Mutating an antibody against a DUF1376 protein

An isoleucine on a strand of the target sits among hydrophobic side chains from the antibody's heavy-chain loops. Elsewhere in the site, a helical arginine and aspartate face the light chain. The target is a DUF1376 domain-containing protein from Candidatus Liberibacter solanacearum, and the binder is an antibody Fv. All structures and binding effects here are computed, not measured.

Target sequence: MVNNRPWYKRYPADFISGVLELTLEQKGAYSIIIDLMYDRGGALPDNDKYIAGVCGCSIRKWRSIRIVLEKANKIFSKEGIFIIIALKKR

Starting antibody: VH: EVQLVQSGAEVKKPGESLKISCKGSGYSSSSFFISWVRQMPGKGLEWMGFILEDFDFINYAPSFQGQVTISADKSISTAYLQWSSLKASDTAMYYCARLTVRDGFFVLDSWGQGTLVTVSS VL: DIQMTQSPSSLSASVGDRVTITCRASQSIIKDLAWYQQKPGKAPKLLIYAASTLQSGVPSRFSGSGSGTDFTLTISSLQPEDFATYYCQQDFKMPFTFGQGTKVEIK

The two are predicted to dock like this:
Amino acid sequence: MVNNRPWYKRYPADFISGVLELTLEQKGAYSIIIDLMYDRGGALPDNDKYIAGVCGCSIRKWRSIRIVLEKANKIFSKEGIFIIIALKKR
Amino acid sequence: EVQLVQSGAEVKKPGESLKISCKGSGYSSSSFFISWVRQMPGKGLEWMGFILEDFDFINYAPSFQGQVTISADKSISTAYLQWSSLKASDTAMYYCARLTVRDGFFVLDSWGQGTLVTVSS
Amino acid sequence: DIQMTQSPSSLSASVGDRVTITCRASQSIIKDLAWYQQKPGKAPKLLIYAASTLQSGVPSRFSGSGSGTDFTLTISSLQPEDFATYYCQQDFKMPFTFGQGTKVEIK
């Protein structure tokens, strides 16, 4: 039984440049969310409780981080779905 | 109320192409998210993949990657499943189902009636 | 891929019986599990999502429970119209795999 682990290409200079204005905790959450989205197949349900748990923070903390990440165009959400298509389409 | 109406049954020969359709009605204005599910004669359900038209995003189950093409035309609320060269092993019932998110969970909450595809010489 | 294993593959029961169907995931899917009913010649129908939330219009004799890897669908009092095949499906991680199905026959 073969278990294929997902992987994706990341360009370090592009990633670092894109997150320079984020705080440490915002950078960390964003990096975890990218890996989470790829692990689950490229789209993730908009479940604040689950995402906060994966990030290792409170739901309140996650919601404050989420607002910043959405305003910075780092994550996109519509109809209860988070999508990382912008990263894949590059 | 959401309704999904699929195109009619098809009888084809191996090597022929086919494109079947799934037309939705009754949506809210925002999302056109469709999964395709195969059921071979006498067998269980197999998730083939989905299209999130609003995001220009398609995910295929690994066993169907490269075997079929999923597409959609949001302007007519229609999703498609397409083969470039049918095989006898493609004989099955094909369902489309609407994908939604409820309380943070993906759900297939409305299903089309199915399209029977028969491939025989 | 997450494998979903249903048990039993088939069962026969009388009207009024309590029927229990189990579904086991090869890894934790938390509560990302749905149950579908399919009658012969018909499209599948959603019964339960999020492991335990009953879909609108589904009779209250259907219930779901479980989290993590082990899930259960229960029919508290089997009715003649419950003759069908039941499928679990995980929606935690793509591909969204189905269990192999459980056929319920009424005697």
């Amino acid at each position: 039984m073969v278990n294929n682990r997902p992987w994706y290409k990341r360009y370090p200079a592009d990633f670092i440049s894109g997150v320079l204005e984020l705080t440490l905790e915002q950078k960390g959450a964003y990096s975890i969310i990218i890996d989470l989205m790829y692990d689950r197949g490229g789209a993730l349900p908009d479940n604040d409780k689950y995402i906060a748990g994966v990030c290792g923070c409170s739901i309140r903390k996650w919601r404050s981080i989420r607002i910043v990440l959405e305003k910075a165009n780092k994550i996109f959400s519509k109809e209860g779905i988070f999508i990382i298509i912008a990263l894949k389409k590059r | 109320e959401v309704q999904l109406v699929q195109s009619g049954a098809e009888v084809k020969k191996p090597g022929e192409s086919l494109k079947i359709s799934c037309k939705g009605s009754g949506y809210s204005s925002s999302s056109f998210f469709i999964s395709w599910v195969r059921q071979m004669p006498g067998k269980g359900l197999e998730w083939m993949g989905f299209i999130l038209e609003d995001f220009d995003f398609i995910n295929y189950a690994p066993s169907f990657q490269g075997q079929v093409t999923i597409s959609a035309d949001k302007s007519i609320s229609t999703a498609y499943l397409q083969w470039s060269s049918l095989k006898a092993s493609d004989t099955a019932m094909y369902y489309c189902a609407r994908l939604t998110v409820r309380d943070g969970f993906f759900v297939l909450d409305s299903w089309g009636q199915g399209t029977l595809v028969t491939v025989s010489s | 891929d997450i494998q979903m294993t249903q048990s039993p593959s088939s069962l026969s029961a009388s009207v009024g019986d309590r029927v229990t169907i189990t579904c086991r995931a090869s890894q934790s899917i938390i509560k990302d599990l749905a149950w579908y009913q399919q009658k012969p010649g018909k499209a599948p129908k959603l019964l339960i999502y999020a492991a335990s939330t009953l879909q609108s219009g589904v009779p209250s004799r259907f219930s779901g429970s479980g989290s993590g890897t082990d899930f259960t669908l229960t029919i508290s009092s089997l009715q003649p119209e419950d003759f069908a095949t039941y499928y679990c499906q995980q929606d935690f991680k793509m591909p969204f795999t189905f269990g192999q199905g459980t056929k319920v026959e009424i005697k």

Numbering runs sequentially along each chain. Antibody residues are marked heavy or light, and all others belong to the target. Each mutant is made from the parent, the best design so far, and compared with it.

1. Does mutating heavy aspartate 54 to tyrosine and light aspartate 91 to phenylalanine loosen the antibody's hold? Prediction: No, the modelled hold becomes firmer. In CDR-H2, heavy Tyr54 trades a salt bridge with Lys78 for packing against Phe76 and Lys78. Light Asp91 only grazes Arg40, and its replacement has no lasting target contact. Added aromatic packing may help, but neither mutation can be credited alone. Both are carried forward in the new parent.

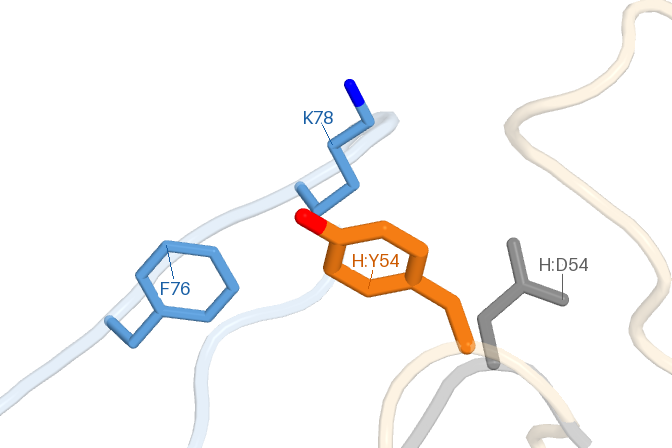
Heavy aspartate 54 to tyrosine beside Phe76 and Lys78, with the old side chain gray, the new one orange and target residues blue. Each close-up shows one of several predicted models, with close polar atoms joined by dashes; the discussion ignores those that don't recur across predictions.

2. If the antibody carried heavy phenylalanine 55 to valine and light methionine 94 to phenylalanine, would binding get stronger? Prediction: No, it is expected to weaken greatly. In the parent, heavy Phe55 in CDR-H2 covers the strand residues Phe76, Lys78, Ile81 and Ile83, while light Met94 in CDR-L3 lies against Gly41 and Ala43. The mutant cannot be placed reliably. Valine may be too short for the first patch, and phenylalanine too rigid for the second.

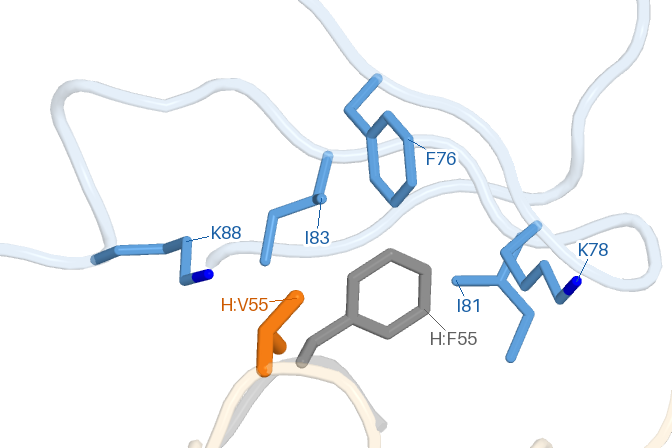
Heavy phenylalanine 55 to valine, overlaid on the parent's pose near Phe76, Lys78, Ile81 and Ile83.

3. With heavy leucine 52 to phenylalanine, does the antibody become less sticky toward the target? Prediction: Yes, less sticky in the model. This CDR-H2 leucine rests on Ile81, whereas the ring meets Lys78 and Ile83. Heavy Phe55 loses Ile81, heavy Phe57 loses Ile83 and light Met94 loses Ala43, suggesting that the extra bulk displaces its neighbours.

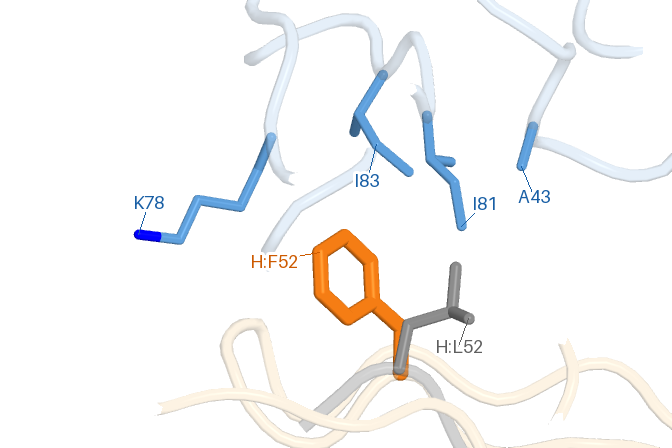
Heavy leucine 52 to phenylalanine, with Ala43, Lys78, Ile81 and Ile83.

4. Does heavy valine 101 to arginine favour or disfavour binding? Prediction: It strongly disfavours computed binding. The CDR-H3 valine sits against the loop residues Pro45 and Gly80. Arginine instead touches Asp46, with no salt bridge seen, and heavy Phe106 loses Ala43. A long, charged side chain seems ill suited to this snug spot.

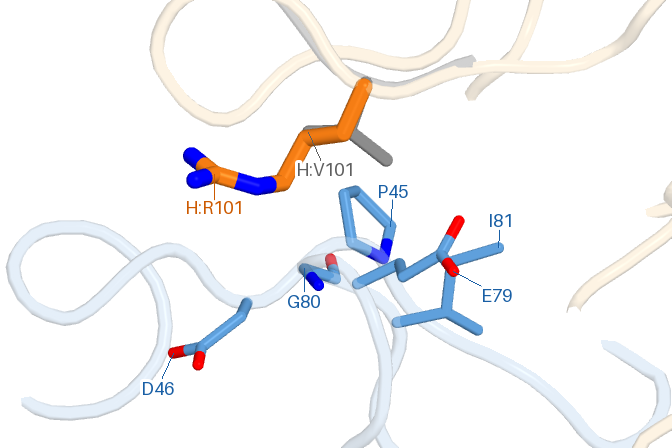
Heavy valine 101 to arginine, with Pro45, Asp46 and Gly80.

5. Is the hold reduced by heavy phenylalanine 106 to leucine together with light lysine 93 to histidine? Prediction: Yes, the predicted hold is greatly reduced. Heavy Phe106 in CDR-H3 spans Ala43, Leu44, Pro45 and Ile81. Light Lys93 in CDR-L3 forms a salt bridge with Asp39 and leans on Arg40. No dependable complex emerges for the mutant, so reduced hydrophobic coverage and lost charge are both possible causes.

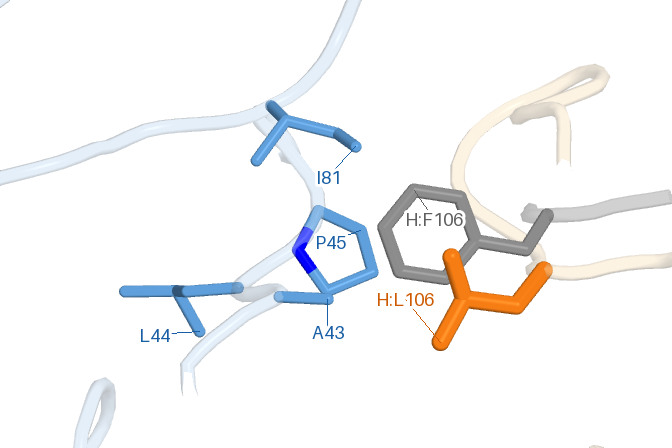
Heavy phenylalanine 106 to leucine, with Ala43, Leu44, Pro45 and Ile81.

6. Would binding strengthen with heavy serine 31 to glycine and heavy phenylalanine 106 to proline? Prediction: No, modelled binding weakens sharply. The parent's heavy Ser31 in CDR-H1 touches Glu79, but the mutant's placement is uncertain. Proline removes the aromatic ring linking the Ala43 loop to Ile81 and may distort CDR-H3. Suspicion again falls on losing heavy Phe106, though a second mutation is again present.

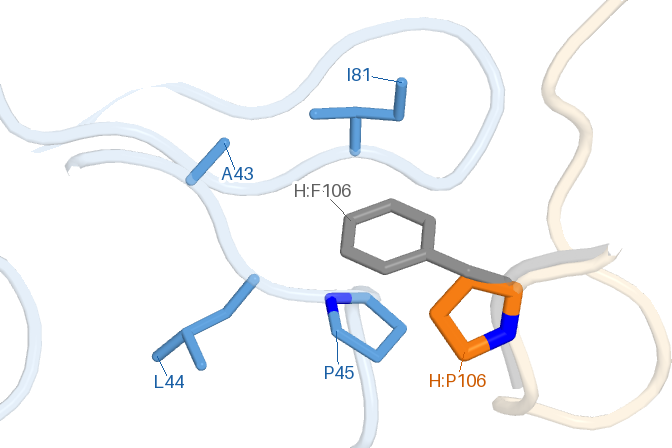
Heavy phenylalanine 106 to proline, overlaid on the parent's pose near Ala43, Leu44, Pro45 and Ile81.

7. Is the antibody less sticky with heavy glycine 104 to aspartate and light lysine 93 to valine? Prediction: No, it is computed to be about equally sticky. In CDR-H3, heavy Asp104 replaces a backbone hydrogen bond to Asn47 with packing. Light Val93 keeps Arg40 but gives up the Asp39 salt bridge, and heavy Phe57 gains Leu87. The bridge appears dispensable, unless the other changes compensate. Neither mutation is kept.

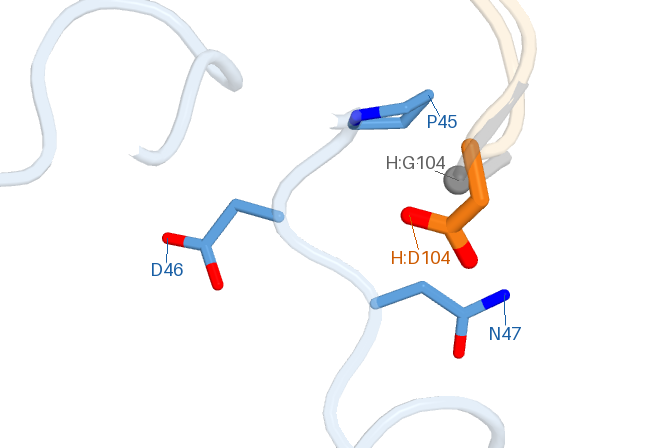
Heavy glycine 104 to aspartate, with Pro45, Asp46 and Asn47.

8. Is binding favoured or disfavoured by heavy valine 101 to leucine? Prediction: It is strongly disfavoured in the model. Leucine retains Pro45 and Gly80 and adds Ile81, while heavy Ser31 gains a hydrogen bond to Glu79. However, heavy Leu52 loses Ile81, and heavy Phe106 loses Ala43 and Leu44. Like arginine, leucine probably crowds the surrounding packing, which points to size more than charge.

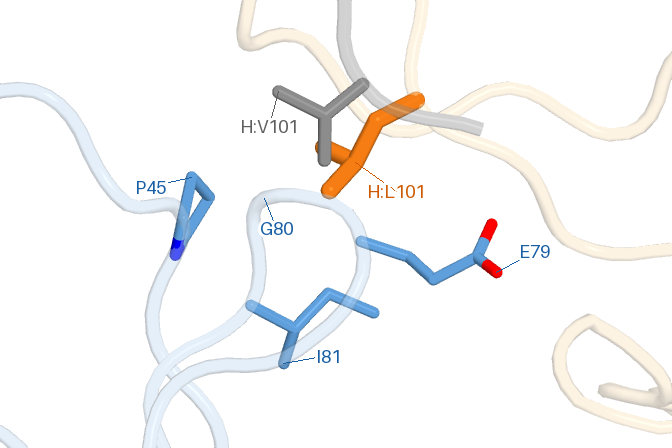
Heavy valine 101 to leucine, with Pro45, Gly80 and Ile81.

9. Does mutating heavy phenylalanine 55 to methionine and heavy phenylalanine 105 to valine reduce the hold? Prediction: No, the expected hold is about the same. Heavy Met55 still reaches Phe76, Ile81 and Ile83, though not Lys78, and heavy Phe57 loses Ile83. Either side chain at heavy position 105 in CDR-H3 merely brushes Pro45. A long hydrophobic chain apparently can replace the ring over the strands. The parent stays.

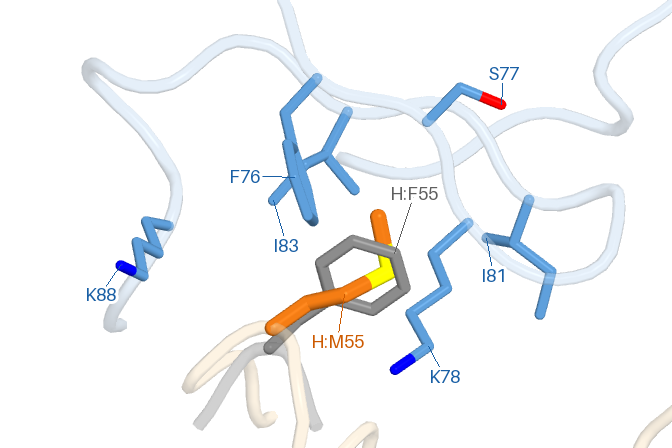
Heavy phenylalanine 55 to methionine, with Phe76, Lys78, Ile81 and Ile83.

10. If the antibody carried heavy serine 30 to threonine and heavy serine 31 to glycine, would it bind more strongly? Prediction: No, computed binding stays about level. Heavy Thr30 turns marginal contacts into packing with Lys78 and a hydrogen bond to Glu79, while heavy Gly31 largely lets go of Glu79. These CDR-H1 changes may cancel or simply matter little, and neither is retained.

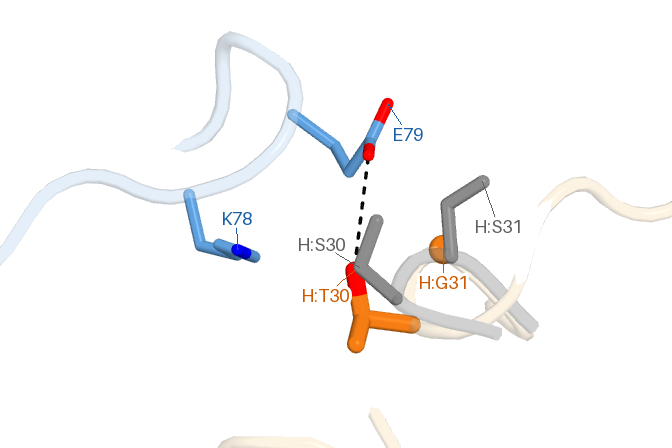
Heavy serine 30 to threonine and heavy serine 31 to glycine, with Lys78 and Glu79.

11. With heavy serine 30 to threonine alone, does the antibody become less sticky? Prediction: No, it is modelled as about equally sticky. Threonine, like serine, only skims Lys78 and Glu79, so its closer approach in the previous mutant seems to depend on the adjacent glycine. The parent is unchanged.

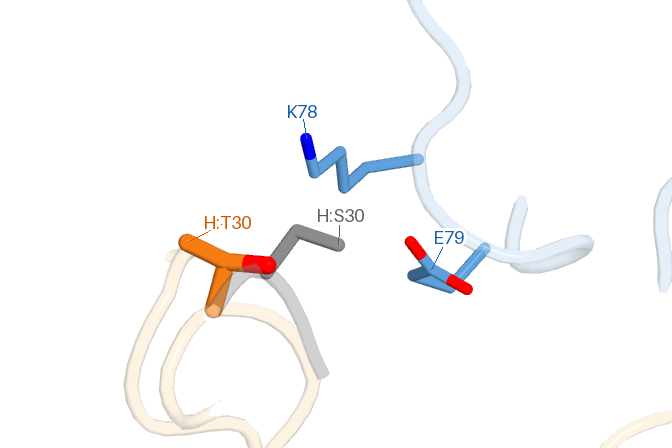
Heavy serine 30 to threonine, with Lys78 and Glu79.

12. Does light methionine 94 to phenylalanine, by itself, favour or disfavour binding? Prediction: It strongly disfavours predicted binding. The ring keeps Gly41 but loses Ala43, and the backbone-to-backbone hydrogen bond with Arg40 disappears. A new hydrogen bond from heavy Ser29 to Glu79 does not make up the difference. Flexible methionine probably follows this loop more closely, and its loss could explain much of mutant 2.

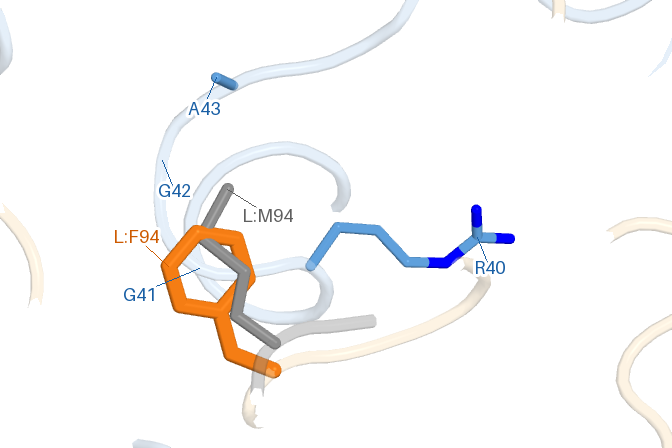
Light methionine 94 to phenylalanine, with Arg40, Gly41, Gly42 and Ala43.

13. Do heavy serine 30 to threonine and heavy tyrosine 54 to aspartate loosen the hold? Prediction: No, the computed hold is essentially unaffected. Heavy Thr30 stays peripheral. Heavy Asp54 loses Phe76 but restores the salt bridge with Lys78, which again lies near the like-charged framework residue heavy Lys74. Since the threonine alone is neutral, tyrosine and aspartate seem comparable here. This hints that light Phe91 contributes to mutant 1, although its contacts do not explain how. The parent keeps its tyrosine.

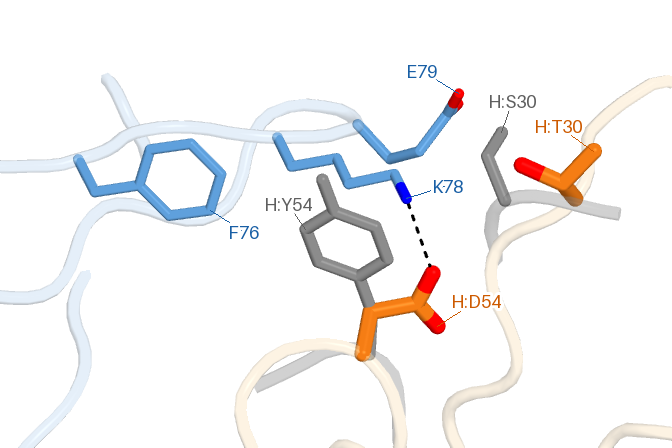
Heavy tyrosine 54 to aspartate and heavy serine 30 to threonine, with Phe76, Lys78 and Glu79.

14. Would heavy glycine 104 to aspartate with light phenylalanine 92 to aspartate strengthen binding? Prediction: No, it is expected to become far weaker. In the parent, light Phe92 in CDR-L3 holds Arg40 through packing and a backbone hydrogen bond. The mutant has no trustworthy bound arrangement. Heavy Asp104 is tolerated in mutant 7, so losing the ring is the likelier cause, even though aspartate could in principle pair with arginine.

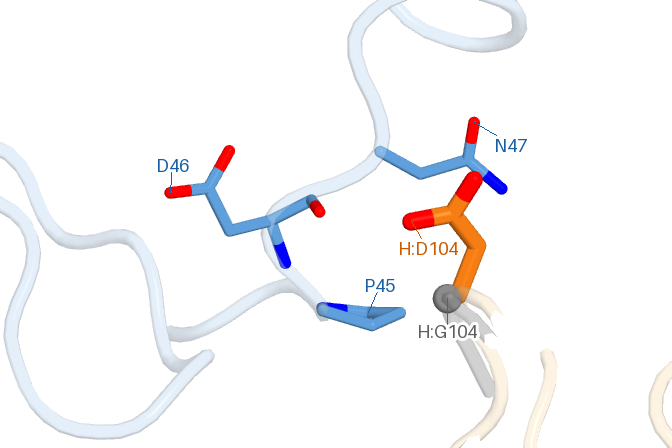
Heavy glycine 104 to aspartate, overlaid on the parent's pose near Pro45, Asp46 and Asn47.

15. Does light phenylalanine 92 to alanine make the antibody less sticky? Prediction: Yes, its modelled stickiness falls. The backbone hydrogen bond to Arg40 survives, and the backbone of light Phe91 adds another, but the side-chain packing is gone. An aromatic face suits arginine's flat, charged group, and hydrogen bonding apparently cannot replace it.

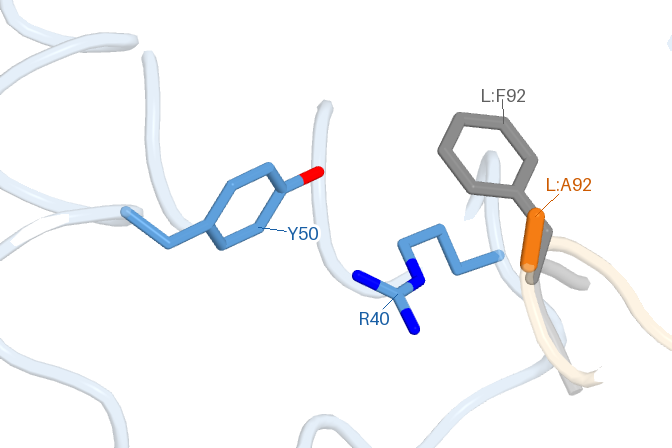
Light phenylalanine 92 to alanine, with Arg40 and Tyr50.

16. Does light phenylalanine 92 to glycine favour or disfavour binding? Prediction: It heavily disfavours computed binding. As with alanine, light residues 91 and 92 bond to Arg40 through their backbones while the packing is lost. The contacts do not explain the larger penalty, which may reflect a more flexible loop.

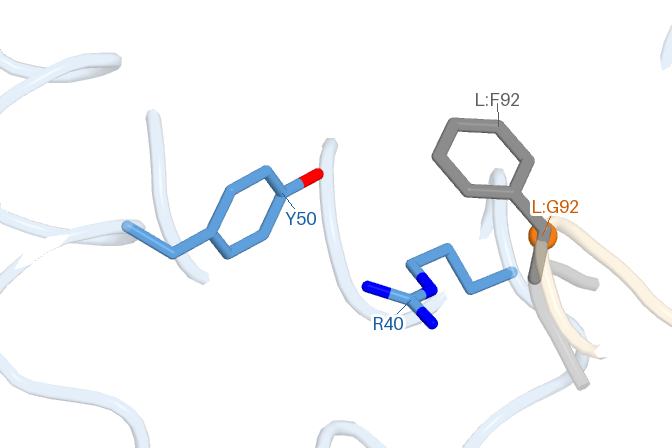
Light phenylalanine 92 to glycine, with Arg40 and Tyr50.

17. Is the hold reduced by heavy phenylalanine 57 to tyrosine and heavy phenylalanine 105 to tryptophan? Prediction: Yes, the modelled hold is reduced. Heavy Tyr57 in CDR-H2 keeps Gly42 and Ile83 and adds a hydrogen bond to the Gly41 backbone. Heavy Trp105 only grazes Pro45 and Asn47. Light Phe91 gains a backbone hydrogen bond to Arg40, but light Phe92 no longer lies against that arginine. This loss may be the cost, and either mutation could cause it.

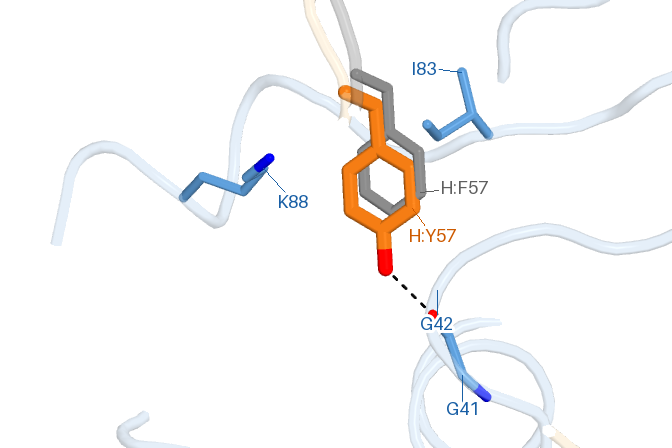
Heavy phenylalanine 57 to tyrosine, with Gly41, Gly42 and Ile83.

18. If the antibody carried heavy glycine 104 to phenylalanine, would binding get stronger? Prediction: Yes, it is expected to get stronger. Glycine's backbone hydrogen bond to Asn47 gives way to a ring lying against Asp46 and Asn47, while heavy Val101 loses Pro45. Covering more of this loop plausibly outweighs those losses. The mutation is carried forward.

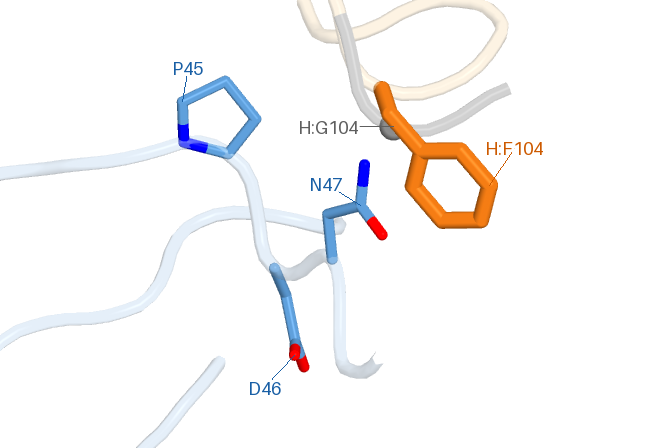
Heavy glycine 104 to phenylalanine, with Pro45, Asp46 and Asn47.

Mutant 18 is the best design overall, with a confidently modelled interface and far better predicted binding than the start. It combines heavy aspartate 54 to tyrosine, heavy glycine 104 to phenylalanine and light aspartate 91 to phenylalanine.

Final antibody: VH: EVQLVQSGAEVKKPGESLKISCKGSGYSSSSFFISWVRQMPGKGLEWMGFILEYFDFINYAPSFQGQVTISADKSISTAYLQWSSLKASDTAMYYCARLTVRDFFFVLDSWGQGTLVTVSS VL: DIQMTQSPSSLSASVGDRVTITCRASQSIIKDLAWYQQKPGKAPKLLIYAASTLQSGVPSRFSGSGSGTDFTLTISSLQPEDFATYYCQQFFKMPFTFGQGTKVEIK

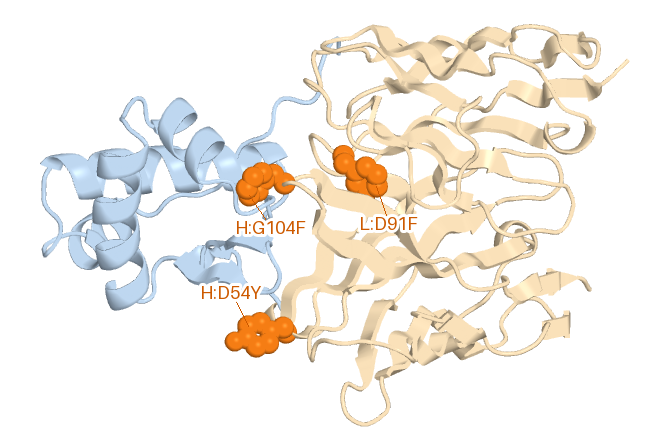
The whole final complex, with the target pale blue, the antibody pale orange and side chains that differ from the start as orange spheres.

Against this target, the predictions favour closely fitted hydrophobic packing. Over Phe76, Ile81 and Ile83, heavy position 55 suits phenylalanine or apparently methionine, with heavy Phe57 nearby on Gly42. Heavy Phe106 links Ile81 to the loop from Ala43 to Pro45 and seems worth preserving, though it is never mutated alone. At heavy position 104, a ring against Asp46 and Asn47 is favoured. Around Arg40, the preference is for an aromatic side chain at light position 92 and flexible methionine at light position 94. Light Phe91 may help indirectly.

Heavy positions 30 and 54 look more forgiving, and the salt bridges to Asp39 and Lys78 appear replaceable. The predictions argue against enlarging heavy Leu52 or heavy Val101, putting a ring at light position 94, or removing the one at light position 92. They tend to disfavour new contacts that come at the expense of the established packing around Ala43, Ile81 and Arg40.